# Shaping a nanobody against an archaeal RidA protein

A phenylalanine in a surface loop of the target, an archaeal RidA family protein, is the landmark of this binding site: all three complementarity-determining regions (CDRs) of the starting nanobody meet it. The structures and binding effects described here are computed predictions, not experimental measurements.

Target sequence: MKKEAVKTGPAPLGLPFSPAVRFGELLFVSGQGPIDKSGKVILGDITTQTKATLENLKRILEAAGSNMDCVLQTTVYLRDLAEYSGMNEAYSSFFHDPKPARTTVQAGNLLFGMKVEVQGIAYVPEKQKQ

Starting nanobody: QVQLVESGGGLVQAGGSLRLSCAASGFTFSDYAMGWYRQAPGKQRELVAAINEDGIAKYADFVEGRFTISRGNAKNTVYLQMNSLSVEDTAVYYCATLRLFGSELYALYWGQGTQVTVSS

Predicted starting complex, target first:
Amino acid sequence: MKKEAVKTGPAPLGLPFSPAVRFGELLFVSGQGPIDKSGKVILGDITTQTKATLENLKRILEAAGSNMDCVLQTTVYLRDLAEYSGMNEAYSSFFHDPKPARTTVQAGNLLFGMKVEVQGIAYVPEKQKQ
Amino acid sequence: QVQLVESGGGLVQAGGSLRLSCAASGFTFSDYAMGWYRQAPGKQRELVAAINEDGIAKYADFVEGRFTISRGNAKNTVYLQMNSLSVEDTAVYYCATLRLFGSELYALYWGQGTQVTVSS
């Protein structure tokens, strides 16, 4: 069984990482930030940025044949742990029971005023047989 | 076609200052993040500073407050003010256009570079 880079939409050439990697049923998604479709940071409070970040994660999962209900684990990087409650408020609306396992930590810095970054591990559901 | 032309390099005494400029053409400048990288002989190219479309800057740790990146969108130009230069700052300095993908920066286009030499 070999790992495969997953096409999650148009990607720039020459990236030193894969947007997502599949190994068997497992899907490993590169960290997502609160970036709009043009590659600009969505400035705003932690609630706004967490929603934007999780919408980006959702988009990549769906392009890879997965979805938010298939997320097994998230890692949440906060620029400032004082914003933990605001992150939770936005985060909680994106996941149903059973919720993914989670680690939340403070990062030393994030790019360009990002308050949050989220990395995900998911599975890709099997297609039903006919 | 995209062009990035650096200028302002040269020879300077330690403790001195230089201001680098990068004139950009061939794209909508205000839509892109811009950055300065440097490469000393025998070393890998490294980020010095970056500035996004909204003027938010990031600096490498080794800058230690000595450099300031800025942009003039009306002139399609990005600048690097370098103060308190030391011999360790000797390198070729490159301008780059940058985009974010996921949560990472990547360079789309590079200039040809301008030499900065700091003498003791």

Residues are numbered sequentially along each chain, without an antibody numbering scheme. The landmark, target Phe112, lies against binder Ala33 from CDR1, Ala50, Asn52 and Ile56 from CDR2, and Leu100 and Leu105 from CDR3. Binder Phe101 and Tyr106 cover a nonpolar patch around target Pro12 and Leu15, while binder Gly102 and Ser103 form backbone hydrogen bonds with target Gly33 and Gly31. Each step mutates the working design, the best variant so far, and is judged against it.

## The CDR3 tip and the CDR2 face

Step 1 combines two mutations, N52S+S103A. Should they be adopted, the target is predicted to be held more tightly. In CDR2, Ser52 rests on target Phe112, as asparagine does. In CDR3, Ser103 hydrogen-bonds to target Gly31 and Glu117 and touches Gln32, whereas Ala103 in this model simply lies against Glu117. Binder Asp54 also gains a salt bridge to target Lys40 as binder Glu53 loses contact with it. The hydroxyl at 103 may not repay the cost of shedding water, but neither mutation can be credited alone. Both enter the working design.

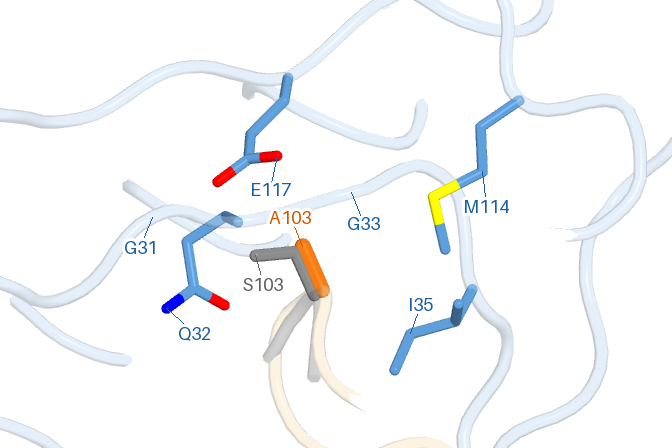
S103A beside target Gly31, Gln32 and Glu117, with the old side chain in gray, the new one in orange and target residues in blue. Dashes in these pictures mark polar contacts in a single prediction; some don't hold up in repeat predictions, and the text doesn't count them.

Step 2 stays in CDR2. If I56T is introduced, the computed verdict for binding is impairment. Ile56 spans target Leu43 and Phe112, while the smaller, more polar threonine only grazes Phe112. Binder Lys58 gains hydrogen bonds to target Asn109 and the Leu110 backbone, but the salt bridge from binder Asp54 disappears. Reduced nonpolar coverage is a plausible cause, and Ile56 stays.

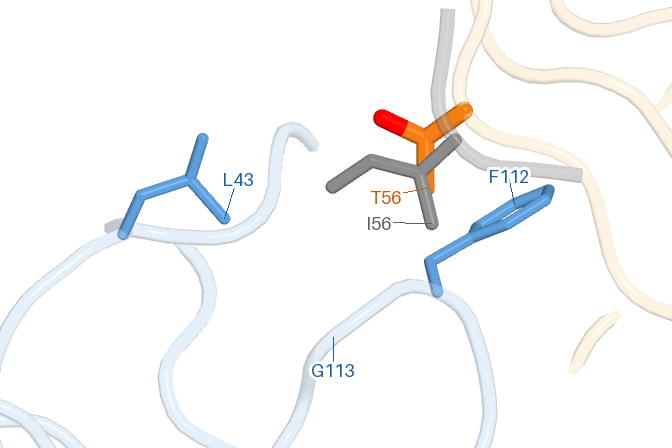
I56T with target Leu43, Phe112 and Gly113.

## CDR3 between the proline-rich loop and Phe112

Step 3 tests Y106R, and the binder is predicted to be looser than the working design. Tyr106 lays its ring on target Pro12 and Leu15 and hydrogen-bonds to the Leu13 backbone. The arginine variant cannot be placed reliably, so its contacts are unknown. A flexible, charged side chain may be a poor partner for this nonpolar patch. The mutation is set aside.

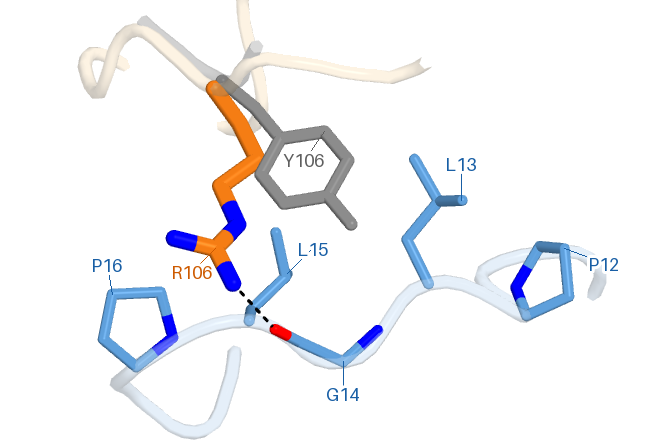
Y106R near target Pro12, Leu13 and Leu15.

Step 4 pairs CDR1 and CDR3 mutations. Should A33T+Y106N be adopted, the target is expected to be held more weakly. Thr33 keeps the alanine's contact with target Phe112. Asn106 still reaches target Leu15 but gives up Pro12 and the bond to Leu13. Elsewhere, binder Glu53 and Lys58 pick up target Lys40 and Phe112, respectively. Poorer coverage at 106 could explain the result, although a cost from Thr33 cannot be excluded. Neither mutation is kept.

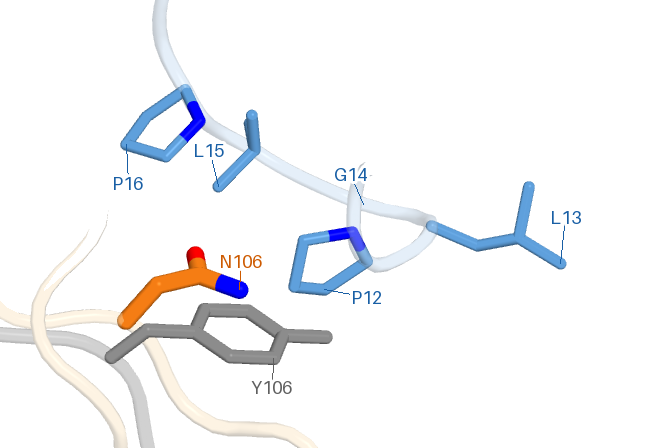
Y106N alongside the target segment from Pro12 to Pro16.

In step 5, if Y106L is introduced, the prediction is essentially no change in binding. Leucine loses the hydrogen bond to target Leu13, retains Pro12 and Leu15, and adds Phe17. Binder Leu108 now reaches target Pro12, while binder Leu105 leaves target Leu111. Nonpolar contact seems able to stand in for the tyrosine's ring and hydroxyl. With no clear gain, the working design retains Tyr106.

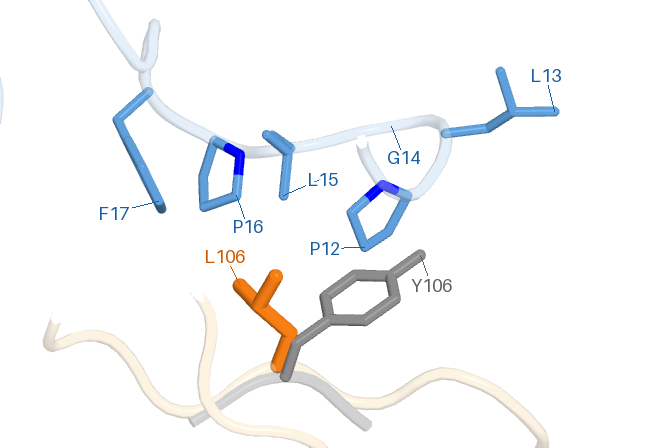
Y106L with target Pro12, Leu15 and Phe17.

Step 6 moves one residue back with L105P, which is modelled as a looser binder than the working design. Leu105 contacts both target Leu111 and Phe112; proline reaches only Leu111. Binder Ile56 also loses its contact with Phe112. Proline has less reach and restricts the backbone, and either property could disturb the fit around the aromatic ring. Leu105 remains.

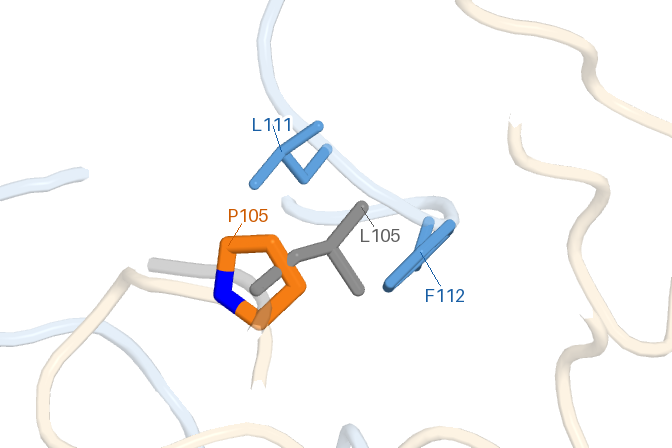
L105P beside target Leu111 and Phe112.

Step 7 removes a side chain. Should E104G be adopted, the predicted hold on the target weakens. Glu104 lies against target Phe17, whereas glycine loses that contact and scarcely brushes target Leu111. Binder Glu53 regains its contact with target Lys40. A charged residue can still pack through its methylene groups, so the penalty may reflect lost surface, a more flexible CDR3, or both. Glu104 is retained.

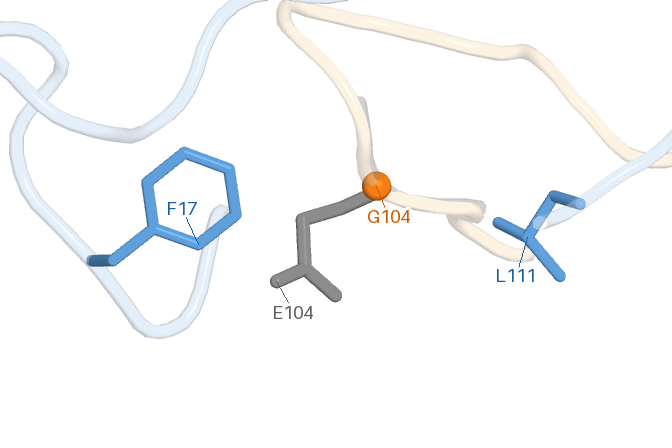
E104G with target Phe17 and Leu111.

In step 8, if Y106I is introduced, the computed verdict is improved binding. Isoleucine exchanges the tyrosine's contacts with target Pro12 and Leu13 for Pro16 and Phe17, keeping Leu15. Binder Leu108 covers target Pro12, and binder Arg99 gains a hydrogen bond to the target Lys37 backbone and a contact with Ser38. Because leucine also reaches Phe17 without a predicted benefit, hydrophobicity alone is an incomplete explanation. The branch close to isoleucine's backbone may suit the local shape better. Y106I joins the working design.

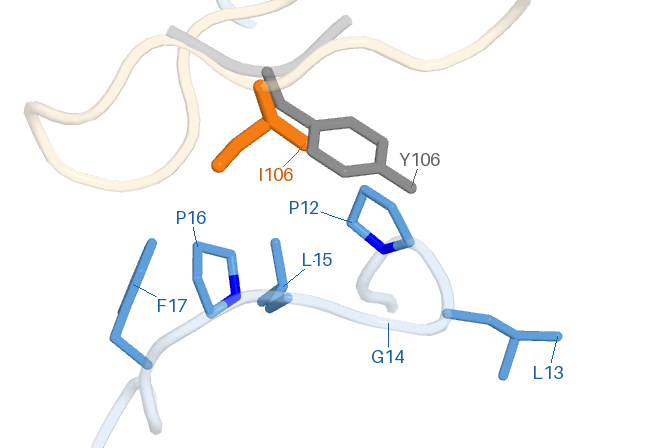
Y106I near target Pro12, Leu15, Pro16 and Phe17.

## The CDR3 leucines

Step 9 tests L100H, and the binder is expected to be far looser than the working design. Leu100 sits among target Ile35, Leu111 and Met114, all nonpolar. No dependable arrangement emerges for the histidine variant, so the explanation rests on the original contacts: a rigid ring with polar nitrogens probably fits this hydrophobic cluster poorly. Leu100 stays.

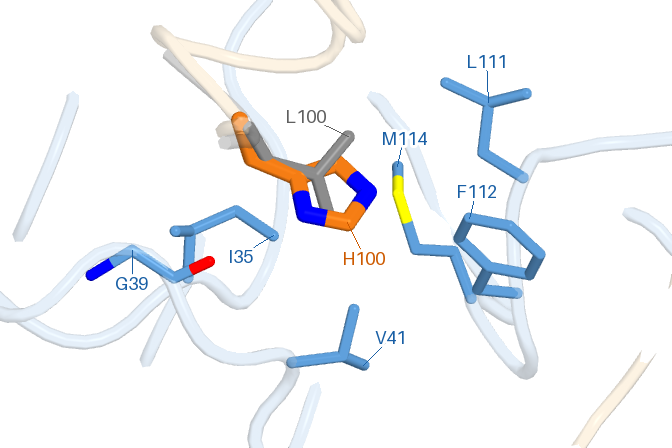
L100H among target Ile35, Leu111 and Met114.

Step 10 exchanges one nonpolar residue for another. Should L105M be adopted, the target is predicted to be held much more weakly. Leucine rests on target Leu111 and Phe112, but the methionine variant's position is too uncertain to assign contacts. A need for leucine's compact, branched shape is possible, though the contacts do not explain so large a penalty. The mutation is dropped.

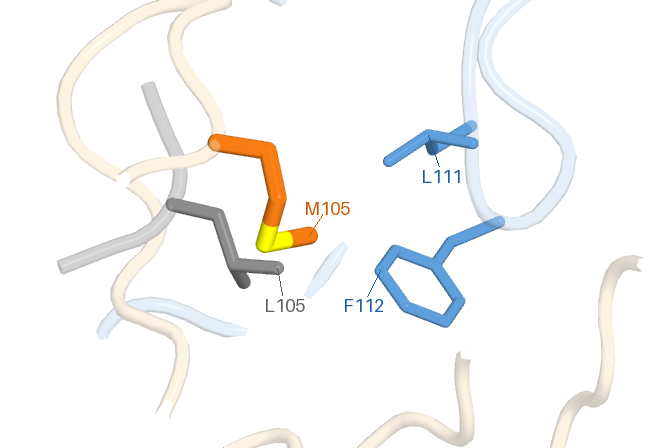
L105M next to target Leu111 and Phe112.

## CDR2 along the Phe112 loop

In step 11, if K58N is introduced, modelled binding improves. Lys58 leans on target Leu111. Asn58 preserves that contact and adds hydrogen bonds to the backbone of target Leu110 and Phe112, suggesting that a short polar side chain matches the distance to this loop. The gain comes despite the loss of contacts from binder Arg99, Ile106 and Leu108 to target Lys37, Pro16 and Pro12, respectively. K58N is carried forward.

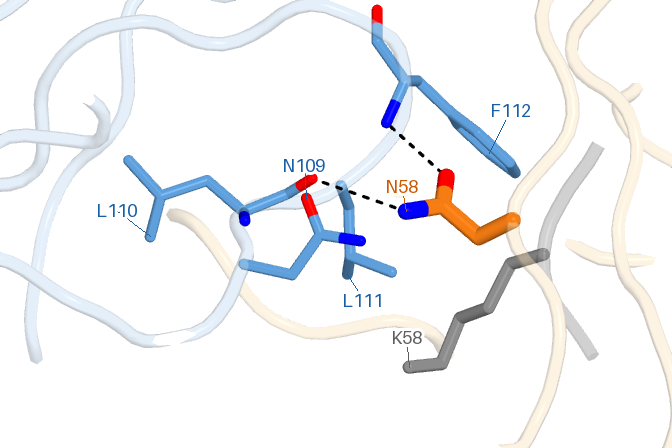
K58N alongside target Asn109, Leu110, Leu111 and Phe112.

Step 12 tests S52Y, which is computed to bind far more loosely than the working design. Ser52 fits against target Phe112, and the tyrosine variant yields no trustworthy placement. Both serine and asparagine can occupy this position, so a reasonable inference is that a large ring crowds the space where CDR2 receives the target's own ring. Ser52 is kept.

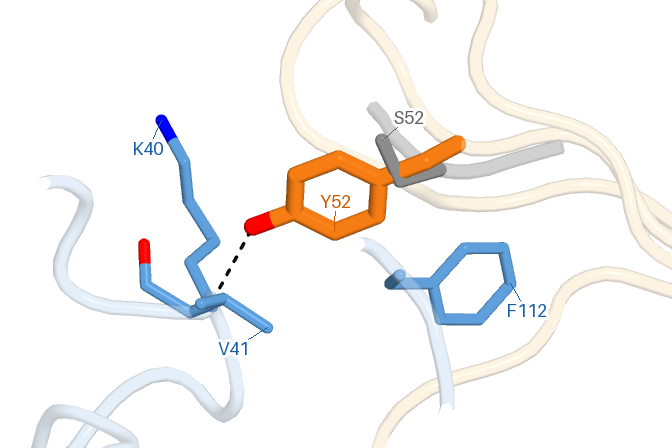
S52Y with target Lys40, Val41 and Phe112.

## CDR3 and its hydrophobic neighbors

Step 13 changes two CDR3 positions. Should L100Y+E104I be adopted, the expected hold on the target is much weaker. In the working design, Leu100 contacts target Ile35, Leu111, Phe112 and Met114, and Glu104 contacts target Phe17. Neither replacement can be located with confidence, and this pair alone cannot show how the penalty is divided. Neither is adopted.

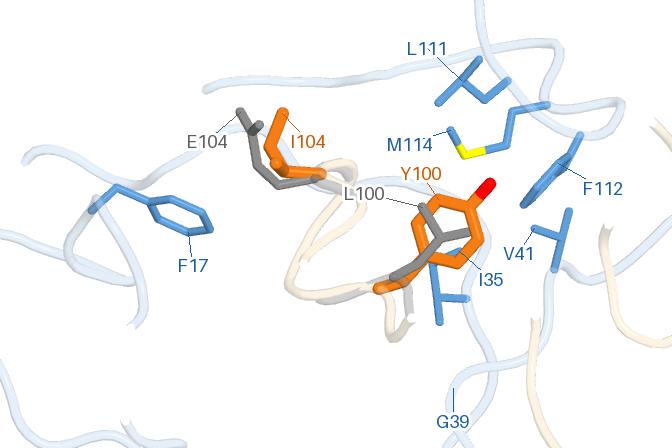
L100Y+E104I with target Phe17, Ile35, Leu111 and Met114.

Step 14 isolates one of those mutations. If L100Y is introduced alone, the predicted verdict is impaired binding. Tyrosine keeps target Ile35 and Met114, reaches Gly39 and Val41, and hydrogen-bonds to the Gly39 and Leu111 backbones, but no longer packs against Leu111 or Phe112. Binder Phe101 loses target Ala11 and Phe17, and binder Asn58 loses its bond to target Leu110. The larger residue appears to gain contacts at the expense of the surrounding fit. The milder penalty suggests that E104I adds to the damage in the pair. Leu100 remains.

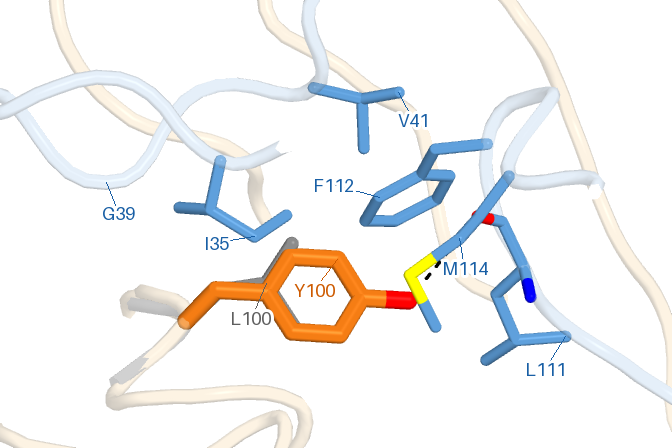
L100Y among target Ile35, Gly39, Val41 and Met114.

Step 15 tests L105F, giving a binder predicted to be looser than the working design. Phenylalanine retains target Leu111 but loses Phe112. Binder Leu100 trades target Leu111 and Met114 for Gly39, and binder Phe101 leaves target Ala11. Since proline, methionine and phenylalanine all fall short, position 105 appears to depend on shape as well as nonpolar character. Leucine stays.

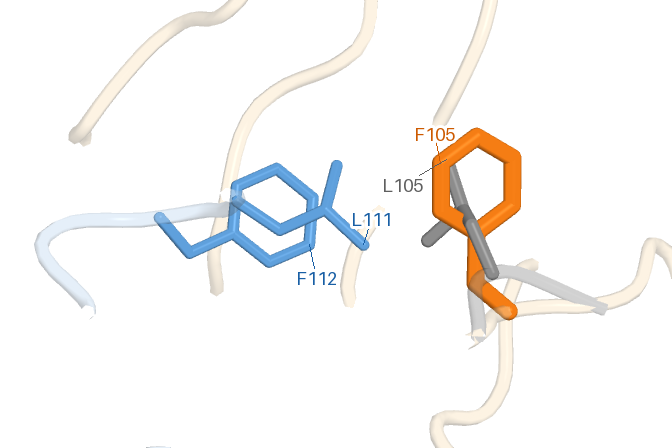
L105F beside target Leu111 and Phe112.

## CDR1 and CDR2 around Phe112

Step 16 turns an amide into a carboxylate. Should N58D be adopted, the target is predicted to be held about equally tightly. Aspartate keeps the contact with target Leu111 and the bond to the Phe112 backbone, and bonds to Asn109 in place of Leu110. Binder Leu108 gains target Pro12, while binder Leu100 loses target Leu111 and Met114. Short reach and hydrogen bonding seem to matter more here than neutrality. The working design keeps Asn58.

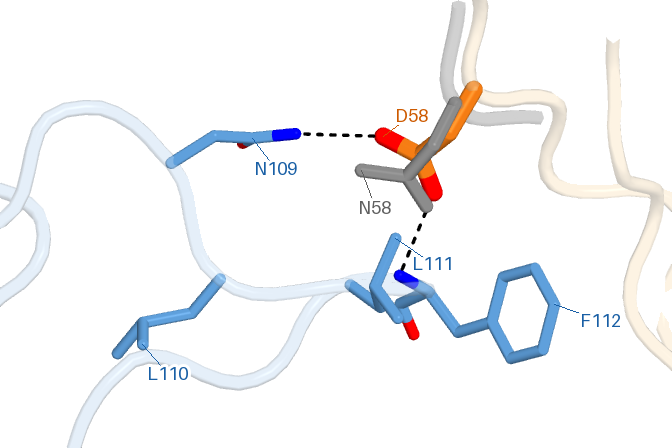
N58D alongside the target segment from Asn109 to Phe112.

In step 17, if A33W+I51Y is introduced, the computed verdict is a large loss of binding. Ala33 in CDR1 sits directly against target Phe112, whereas Ile51 in CDR2 makes only glancing contact with it. The double mutant has no reliable modelled arrangement. Tryptophan could crowd the target ring, or tyrosine could distort CDR2, but their effects cannot be separated. Both are set aside.

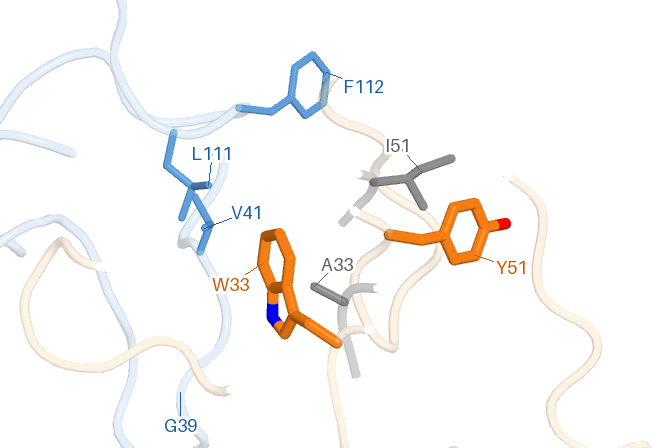
A33W+I51Y with target Gly39, Val41, Leu111 and Phe112.

## The whole interface

The best design carries N52S+K58N+S103A+Y106I and is predicted to bind far better than the starting nanobody. Its interface is modelled with confidence. In this complex, binder Ala103 makes a backbone hydrogen bond to target Gly31 and touches Gln32 as well as Glu117, so those contacts do not require serine.

Final nanobody: QVQLVESGGGLVQAGGSLRLSCAASGFTFSDYAMGWYRQAPGKQRELVAAISEDGIANYADFVEGRFTISRGNAKNTVYLQMNSLSVEDTAVYYCATLRLFGAELIALYWGQGTQVTVSS

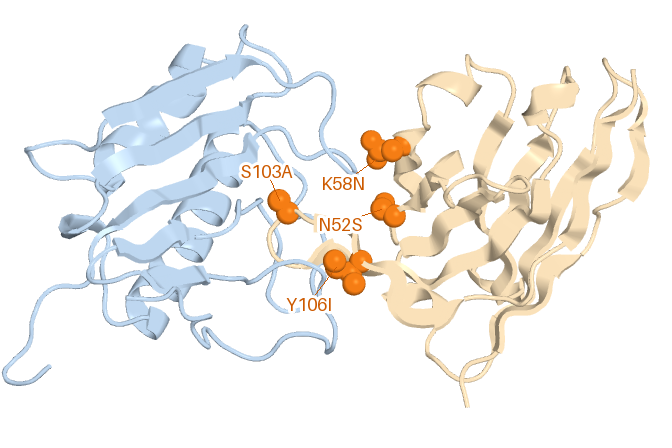
The whole final complex, with the target in pale blue, the binder in pale orange and side chains that differ from the start as orange spheres.

The predictions favor a close-fitting cradle for target Phe112, with small binder residues at 33, 50 and 52, isoleucine at 56, and leucines at 100 and 105. At binder position 58, asparagine or aspartate supplies a short hydrogen-bonding link to the same loop, while binder Asp54 pairs with target Lys40.

On the target's proline-rich loop, the favored binder places isoleucine at 106 and retains Phe101 and Glu104. Binder Gly102 and Ala103 pair with the target backbone. The roles of positions 50, 54, 101 and 102 rest on modelled contacts alone, since none is mutated.

The predictions discourage aromatic bulk in the cradle, polar rings at 100, and even a conservative replacement such as methionine at 105. They also disfavor threonine at 56, glycine at 104, and arginine or possibly asparagine at 106. Across this site, they favor nonpolar side chains of matching shape over simply larger ones.